The target is the transcription antitermination protein NusB from a Rhodospirillaceae bacterium.

Target sequence: MADQESSSSRSAGNASRSTARLAAVQALYQHAIAGTPVERIISEGIHHSFAGALDDQELVPPDRALFARIVRGVHARRADLDGLVDGALEGSWSRDRLETLLVAILRAGCWELLDAADPPTRIVIKDYIDLTHAFFAGREPGMVNAVLDKIARRVRDDLAPAGAASTDG

Starting binder: MSRIKYFISFLKLLRDLFYKDDNFTEKEYLEIILELKNWQEFLRELYNDDEVSDEDKGLITKIFKLIKEFLDDIEEKFKKKK

Structure prediction before any mutation:
């Protein structure tokens, strides 16, 4: 059936971009914790295994262009991104008290919203909220949604309807 | 489920960083230990969620065991550093 291949190809493309966002967040985390130069992480990629265990749970390969763009973009503009994130954080949230992984998610999401490429705002925000849900059970996904939505309203022409970016909806 | 695969991917990264790089500070060891224990708590909550399939529960159990093995290794290595 020819239609399955076309549908599967489109799904693989979306999954490849989601994997790239995870890989980029992982690269930023590795740089922050281990000091590994970002260009070395980009060159080697993010591929690890447990000696046979859970190897059948591998994600699809990342969109390597998107991966590299996010990592380089965040690294080059970190101070600007941190300023935007600081301005968008509300209440008791403070970037300097957030876990390293959460800061990496916010930086990557913020950068991608600033980027000139044309993924819809809704898609970008949803993927970073899904990433946040993978690691945090508390108030963190809601905070990421609020921060990225606020930044998007300042920097994107294609503002999403209010309910489209919510992971709780 | 992509959330579980994201978990596995990040756990693989932490394990690889730990076994490849012997130059972690005491603070970095403690942060990794705390993170892994928090993830075990999260996985326990997820396991008890009625909407999680039996297949995913089996996978969560495997991840929990691997985290325990990793914690044992980290704690042993941390003990030797002291």
């Amino acid at each position: 059936m020819a239609d399955q291949e076309s549908s599967s190809s489109r799904s693989a493309g979306n999954a490849s971009r989601s994997t790239a966002r995870l890989a980029a967040v992982q690269a930023l985390y590795q740089h922050a914790i281990a000091g590994t130069p970002v260009e070395r992480i980009i060159s080697e990629g993010i591929h690890h295994s447990f000696a046979g265990a859970l190897d059948d749970q591998e994600l699809v390969p990342p969109d390597r262009a998107l991966f590299a763009r996010i990592v380089r973009g965040v690294h080059a503009r970190r101070a600007d991104l941190d300023g935007l994130v600081d301005g968008a954080l509300e209440g008791s949230w403070s970037r300097d008290r957030l876990e390293t992984l959460l800061v990496a998610i916010l930086r990557a999401g913020c950068w991608e919203l600033l980027d000139a490429a044309d993924p819809p705002t809704r898609i970008v925000i949803k993927d970073y909220i899904d990433l946040t849900h993978a690691f945090f059970a508390g108030r963190e996904p809601g905070m990421v949604n609020a921060v990225l939505d606020k930044i998007a309203r300042r920097v994107r022409d294609d503002l999403a309807p209010a309910g489209a970016a919510s992971t709780d909806g | 489920m992509s959330r579980i695969k994201y978990f596995i991917s990040f756990l693989k990264l932490l394990r690889d960083l730990f076994y490849k790089d012997d130059n972690f500070t005491e603070k970095e060891y403690l942060e990794i230990i705390l993170e892994l224990k928090n993830w075990q708590e999260f996985l326990r909550e997820l396991y008890n969620d009625d909407e999680v399939s039996d297949e995913d529960k089996g996978l969560i159990t495997k991840i929990f065991k691997l985290i325990k093995e990793f914690l044992d290794d980290i704690e042993e290595k941390f003990k030797k550093k002291k």

None of these binders has been made or tested; all structures and binding effects are predictions.

## Trial 1: position 13

The starting binder is the first parent sequence, the design a variant must beat. Its Leu13, in helix 1, rests against the target's Gln26 and His48. What is the predicted consequence of Leu13→Tyr for binding?

Negligible. Tyrosine keeps Gln26, leaves His48 and hydrogen-bonds to the target's Gln30, while binder Ser9 loses a backbone hydrogen bond. Gains and losses may cancel, and the parent stays.

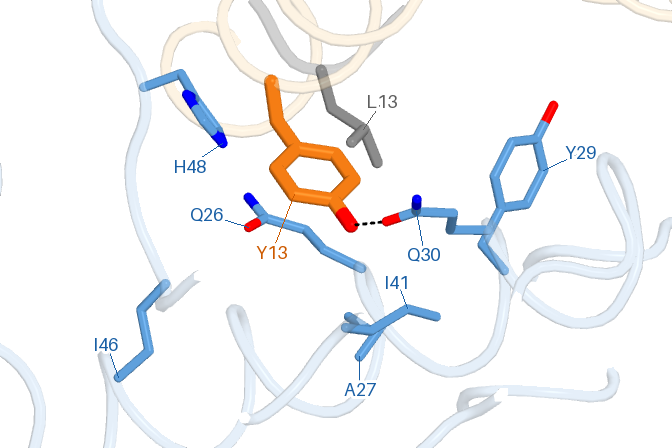
Leu13→Tyr near the target's Gln26, Gln30 and His48, with the old side chain gray, the new one orange and target residues blue. In every panel, a dashed line is a polar contact in that particular model; the description keeps to bonds found in a majority of the models.

## Trial 2: positions 6, 8, 16 and 62

Binder Tyr6 nestles among the target's Leu22, Leu59, Leu131, Ala134 and Phe135. Ile8 and Lys62 touch target Leu54, and Asp16 hydrogen-bonds to target His48. Does Tyr6→Met/Ile8→Asp/Asp16→Arg/Lys62→Glu compromise predicted binding?

Yes, severely. No reliable bound arrangement emerges. Removing a ring from a greasy pocket and placing acids beside a leucine are plausible causes, though neither is isolated.

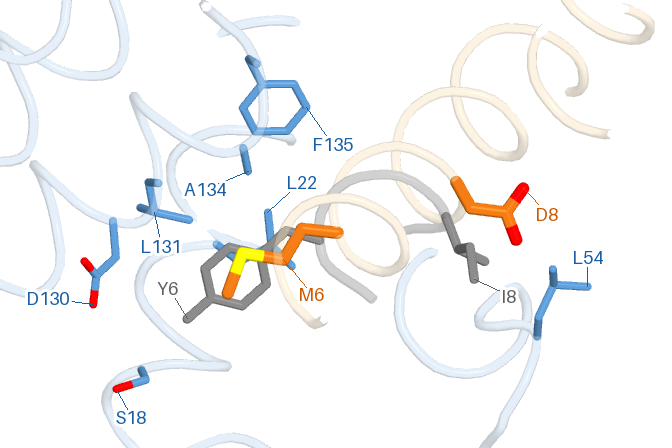
Tyr6→Met and Ile8→Asp near the target's Leu22, Leu54, Leu131 and Phe135.

## Trial 3: position 3

Arg3, at the start of binder helix 1, leans on the target's His133 and Ala134. Would Arg3→Lys tend to improve or spoil modelled binding?

It tends to improve it, and the variant becomes the parent sequence. Lysine keeps the same charge and partners, so its own contacts do not explain the gain. Elsewhere, binder Phe24 and Glu28 now reach target Ile33.

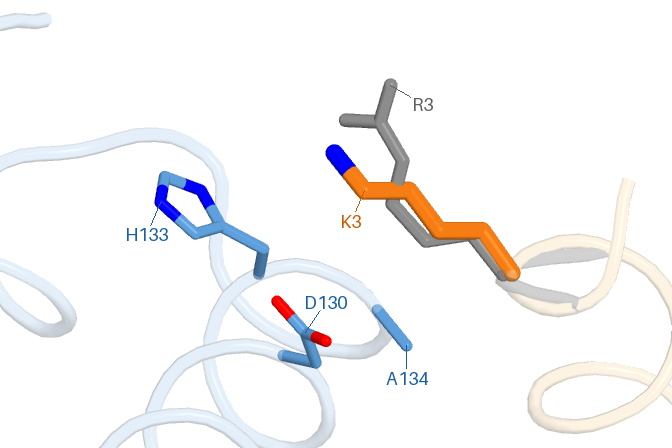
Arg3→Lys beside the target's Asp130, His133 and Ala134.

## Trial 4: positions 23, 28, 31 and 34

In binder helix 2, Glu28 touches target Ile33, Glu31 hydrogen-bonds to target Thr100, and Leu34 grazes target Glu99. Asn23, in the preceding loop, brushes Ile33. Does Asn23→Glu/Glu28→Ile/Glu31→Asn/Leu34→Phe raise predicted binding?

It doesn't; it lowers it. Ile28 keeps Ile33 and Phe34 meets Glu99, but Glu23 and Asn31 hold nothing steadily. The shorter asparagine may be unable to reach Thr100.

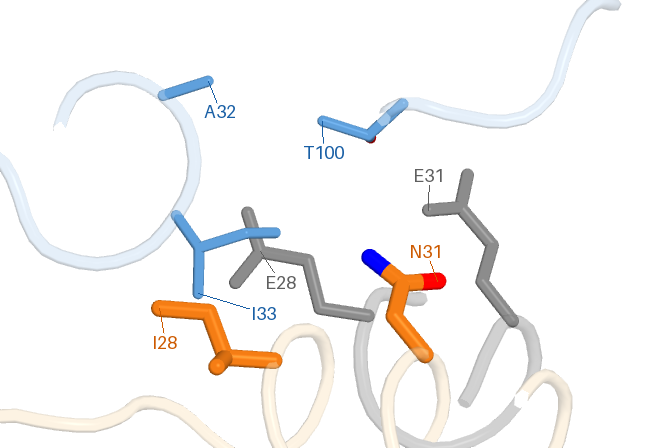
Glu28→Ile and Glu31→Asn near the target's Ile33 and Thr100.

## Trial 5: positions 6, 10, 28 and 63

Next to Tyr6 and its pocket, binder Phe10 contacts the target's Tyr29, Leu101 and Phe135. Glu28 touches target Ile33, and Ile63 skims target Leu54. With Tyr6→Arg/Phe10→Leu/Glu28→Phe/Ile63→Phe, is binding predicted to drop?

Yes, steeply, with no convincing complex. Two rings leave the hydrophobic contact surface and a charge enters it, which could account for the loss.

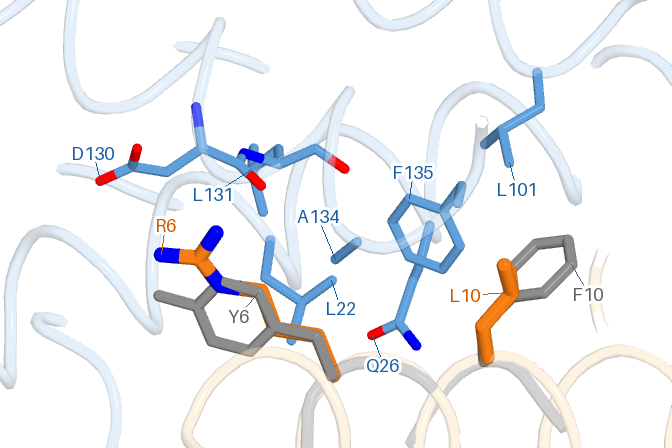
Tyr6→Arg and Phe10→Leu, laid onto the parent's pose, near the target's Leu22, Leu101 and Phe135.

## Trial 6: position 15

Arg15, in helix 1, has no lasting target partner in the parent sequence. Which is predicted to bind more tightly, the Arg15→Ile variant or the parent?

The parent. Isoleucine does reach the target's Phe50, but binder Leu13 loses target His48 and Phe24 loses target Ile33. One new hydrophobic contact apparently does not repay losses elsewhere.

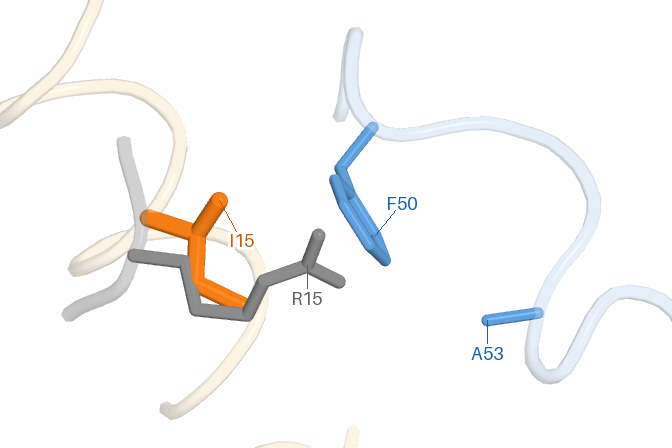
Arg15→Ile beside the target's Phe50 and Ala53.

## Trial 7: positions 6, 14, 24 and 59

Binder Tyr6 fills its pocket, while Leu14, Phe24 and Leu59 meet the target's Tyr29, Ile33 and Gln57, respectively. What, is the expected effect of Tyr6→Lys/Leu14→Tyr/Phe24→Tyr/Leu59→Phe on binding?

Collapse. The variant has no dependable placement on the target. Replacing Tyr6 is the common thread with the earlier large losses, though again other changes accompany it.

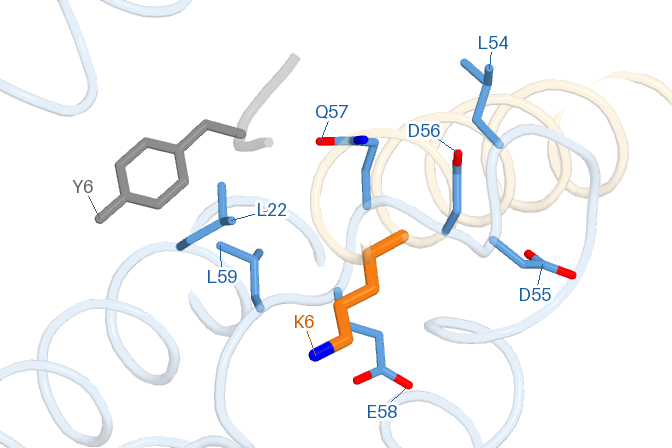
Tyr6→Lys, laid onto the parent's pose, near the target's Leu22, Gln57 and Leu59.

## Trial 8: positions 12, 14, 24 and 42

Binder Lys12 forms a salt bridge with target Asp55. Leu14 and Phe24 touch the target's Tyr29 and Ile33, and Phe42 grazes its His133 and Ala137. Is modelled binding compromised by Lys12→Ile/Leu14→Ile/Phe24→Gln/Phe42→Lys?

Yes, it is. The binder shifts, Ile12 settles against the target's His48, Ser49 and Phe50, and Lys42 pairs with its Glu99. These gains seem not to offset the lost Asp55 bridge and the loosened hold on Tyr29 and Ile33.

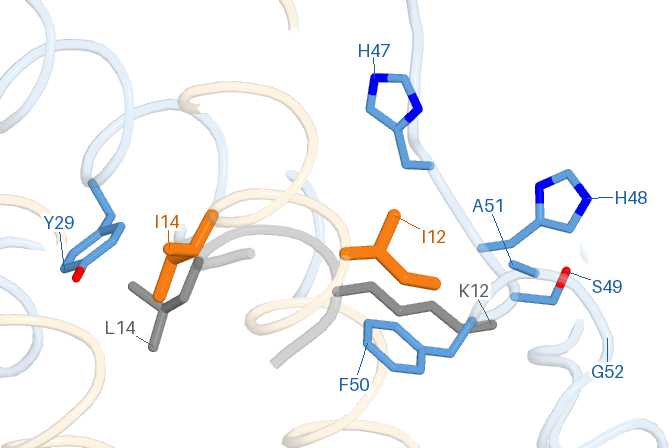
Lys12→Ile and Leu14→Ile near the target's Tyr29, His48 and Phe50.

## Trial 9: positions 5, 9, 13 and 35

Binder Lys5 lies on the target's Gln57 and Leu59. Ser9 hydrogen-bonds to target Gln26, which Leu13 also touches, and Glu35 sits near the like-charged target Glu99. Is Lys5→Leu/Ser9→Gln/Leu13→Tyr/Glu35→Arg expected to improve or spoil binding?

It is expected to spoil it. Yet Leu5 keeps its partners, Tyr13 adds hydrogen bonds, and Arg35 forms a salt bridge with Glu99. Gln9 retains only the backbone bond to Gln26, a possible cost, but the contacts leave the decline largely unexplained.

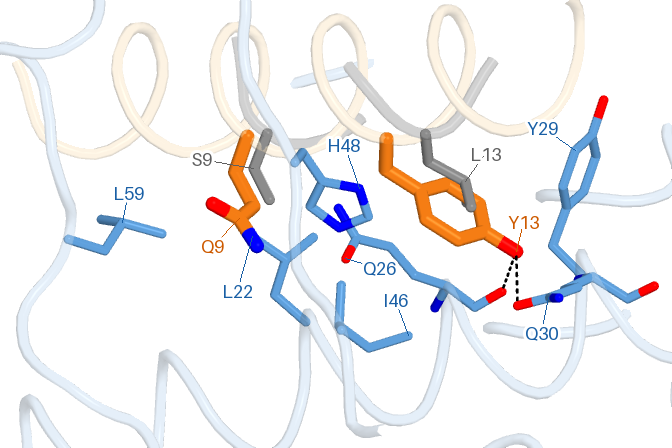
Leu13→Tyr and Ser9→Gln around the target's Leu22, Gln26 and Gln30.

## Trial 10: positions 5, 15, 17 and 35

Binder Leu17 rests on the target's Tyr29 and Gln30. Lys5 touches target Gln57 and Leu59, Glu35 neighbors target Glu99, and Arg15 has no steady partner. Does Lys5→Thr/Arg15→Lys/Leu17→Tyr/Glu35→Phe raise expected binding?

No, it lowers it greatly, leaving no trustworthy complex to inspect. The two new rings might crowd the interface, but the cause remains open.

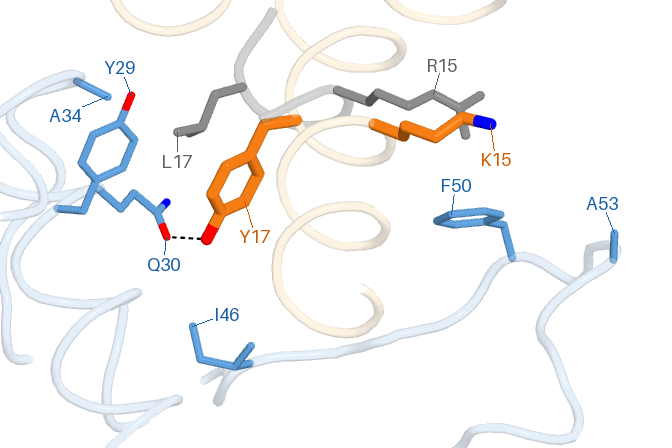
Leu17→Tyr and Arg15→Lys near the target's Tyr29, Gln30 and Phe50.

## Trial 11: positions 7, 24, 31 and 39

Binder Phe7 and Trp39 both contact target Phe135, and Trp39 hydrogen-bonds to its backbone. Phe24 touches target Ile33, and Glu31 bonds to target Thr100. Suppose Phe7→Ile/Phe24→Leu/Glu31→Pro/Trp39→Glu is introduced: is binding predicted to fall?

Yes, it is predicted to fall. Ile7 and Leu24 make only glancing contact, and although Pro31 touches Ile33 and Glu39 touches Phe135, both hydrogen bonds vanish. Proline may also strain helix 2.

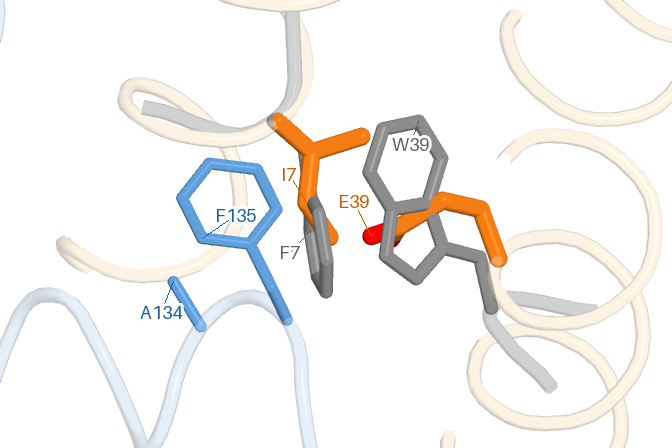
Trp39→Glu and Phe7→Ile beside the target's Ala134 and Phe135.

## Trial 12: position 42

Phe42, in binder helix 2, only skims the target's His133 and Ala137. Between Phe42→Val and the parent sequence, which has the tighter modelled binding?

The parent does. Valine contacts the target's Phe136 and Ala137, but binder Trp39 loses its bond to the target backbone. The larger ring may help position that tryptophan.

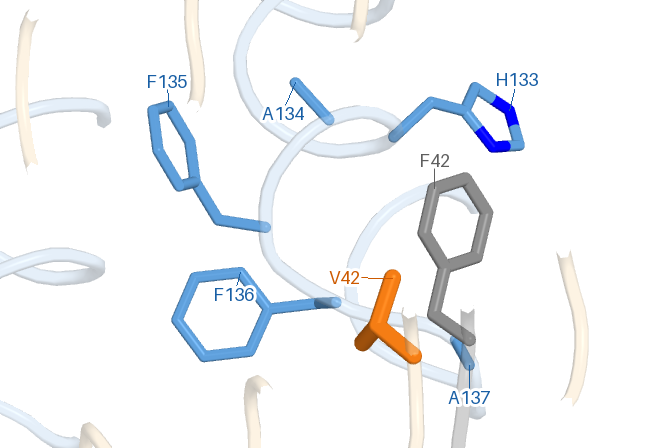
Phe42→Val near the target's His133, Phe136 and Ala137.

## Trial 13: position 6

In the parent sequence, Tyr6 sits among the target's Leu22, Leu59, Leu131 and Ala134. What verdict describes the predicted effect on binding of Tyr6→Arg alone?

Collapse. This one change is enough to leave no credible complex. The nonpolar pocket probably needs the ring and cannot compensate a buried charge, consistent with the losses in the methionine and lysine variants.

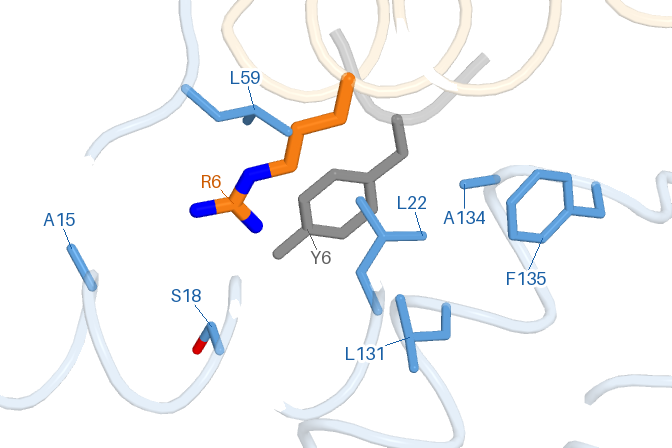
Tyr6→Arg, laid onto the parent's pose, among the target's Leu22, Leu59, Leu131 and Phe135.

## Trial 14: positions 31, 34 and 39

Along binder helix 2, Glu31 bonds to target Thr100, Leu34 brushes target Glu99, and Trp39 bonds to the backbone of target Phe135. Does Glu31→Val/Leu34→Thr/Trp39→Tyr compromise computed binding?

Yes, badly. Tyr39 still touches Phe135, but both hydrogen bonds are gone and Thr34 has no stable partner. Valine and threonine, both branched near the backbone, may also weaken the helix.

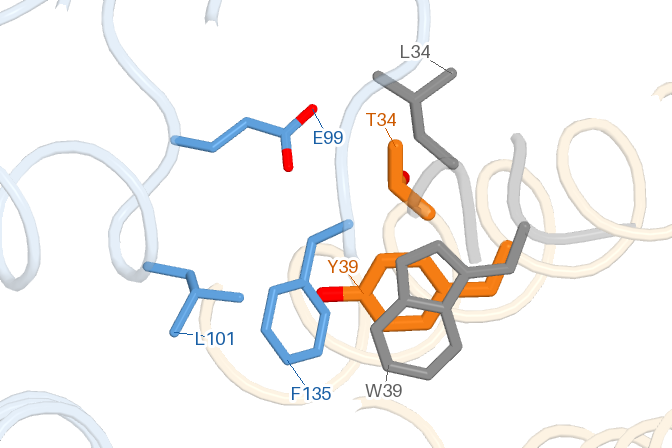
Trp39→Tyr and Leu34→Thr near the target's Glu99, Leu101 and Phe135.

## Trial 15: position 69

Glu69, in binder helix 3, makes no steady contact with the target. Would Glu69→Asp tend to help or harm predicted binding?

It tends to harm it. Aspartate makes no steady contact either, yet helix 2 loses contacts, including the Trp39 hydrogen bond. Aspartate's lower helix preference could act indirectly, but nothing local explains the result.

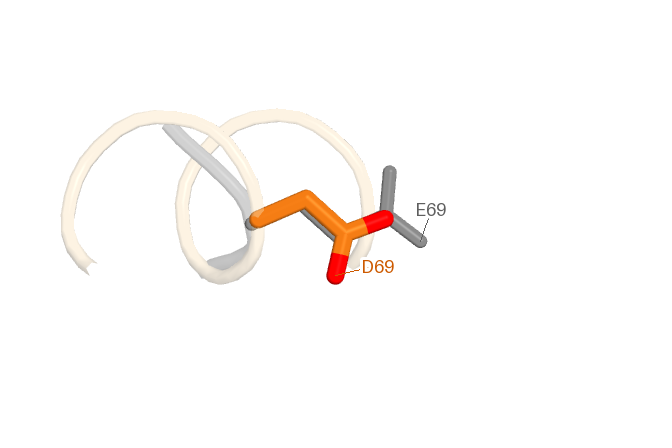
Glu69→Asp, with no target residue close enough to be drawn.

## Trial 16: position 13

The parent's Leu13 spans the target's Gln26, Gln30 and His48. Does Leu13→Val raise modelled binding?

It doesn't; it lowers it sharply. Valine keeps Gln26 and finds target Ile46, but loses Gln30 and His48. Since tyrosine is tolerated here, the site seems to need more reach than valine offers.

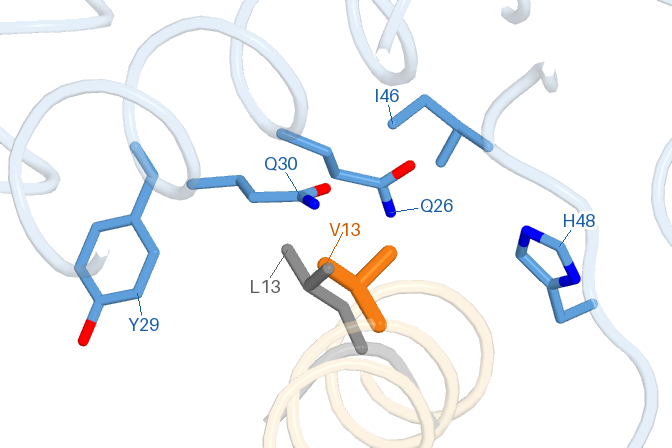
Leu13→Val near the target's Gln26, Gln30, Ile46 and His48.

## Trial 17: positions 3, 10 and 35

Binder Lys3 touches the target's His133 and Ala134, Phe10 contacts its Tyr29, Leu101 and Phe135, and Glu35 lies against its Glu99. With Lys3→His/Phe10→Met/Glu35→Leu, is binding predicted to drop?

No, it is predicted to rise greatly, and this variant becomes the parent sequence. His3 bonds to the backbone of target Asp130, Met10 keeps the ring's partners and adds target Gln26, and Leu35 meets Phe135. A flexible fit at position 10 and relief of charge repulsion at 35 may both help, but the credit cannot be divided.

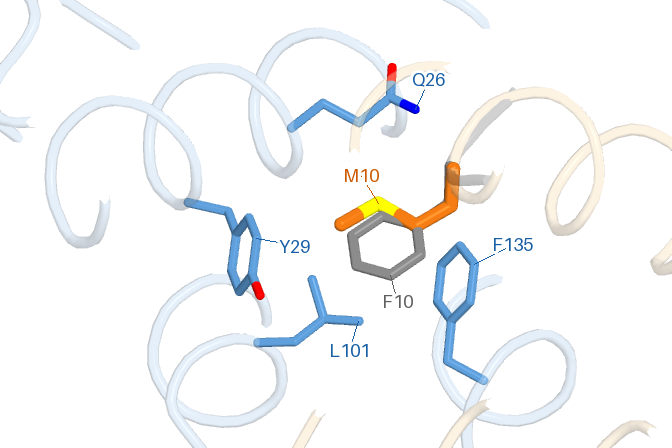
Phe10→Met among the target's Gln26, Tyr29, Leu101 and Phe135.

## Trial 18: positions 3, 7, 51 and 65

Binder His3 bonds to the backbone of target Asp130, and Phe7 now only grazes the target's Ala134 and Phe135. Glu51, in a loop, and Lys65, in helix 3, have no steady target partners. Which is expected to bind more tightly, His3→Lys/Phe7→Ile/Glu51→Asp/Lys65→Asn or the parent sequence?

The variant, so all four changes are kept. Lys3 bonds to the backbone of target His133, Ile7 remains marginal, and Asp51 and Asn65 still lack partners. Binder Tyr6 regains Phe135, Trp39 bonds to its backbone again, and Leu35 reaches target Phe136. This suggests better seating overall, attributable to no single change.

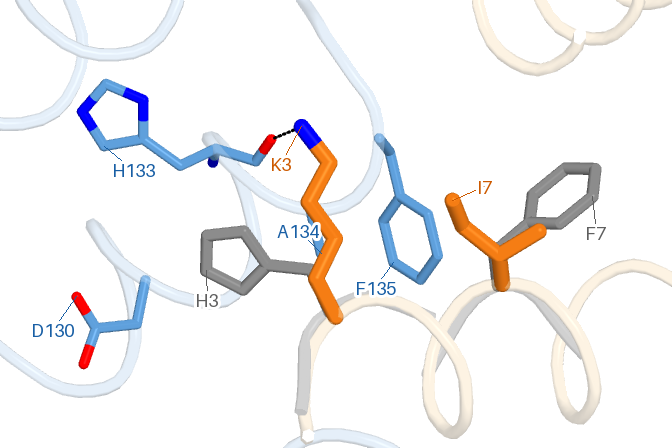
His3→Lys and Phe7→Ile near the target's Asp130, His133, Ala134 and Phe135.

## What the predictions favor

That last variant is the best overall, with a confidently modelled interface and far better predicted binding than the start. It carries Arg3→Lys/Phe7→Ile/Phe10→Met/Glu35→Leu/Glu51→Asp/Lys65→Asn.

Final binder: MSKIKYIISMLKLLRDLFYKDDNFTEKEYLEIILLLKNWQEFLRELYNDDDVSDEDKGLITKIFNLIKEFLDDIEEKFKKKK

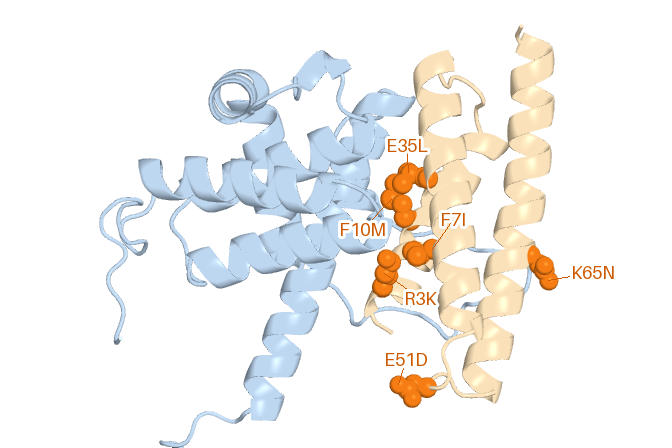
The final complex, with the target pale blue, the binder pale orange and side chains that differ from the start as orange spheres.

The predictions favor a binder whose first helix carries the interface, with tyrosine at position 6 in the target's pocket of Leu22, Leu59, Leu131, Ala134 and Phe135. They also favor a side chain at least as long as leucine at 13, and lysine over arginine at 3. The best design places flexible, nonpolar Met10 against target Tyr29 and Leu101, and uncharged Leu35 against target Phe135 and Phe136, though neither change is tried alone.

Polar contacts surround this core: Ser9 to target Gln26, Lys12 to target Asp55 and Glu58, Glu31 to target Thr100, and Trp39 to the backbone of target Phe135. Variants replacing these binder residues fare worse, always alongside other changes. The predictions argue most directly against a charge at 6, valine at 13 or 42, isoleucine at 15 and aspartate at 69, and they warn against assuming that an added contact means tighter binding.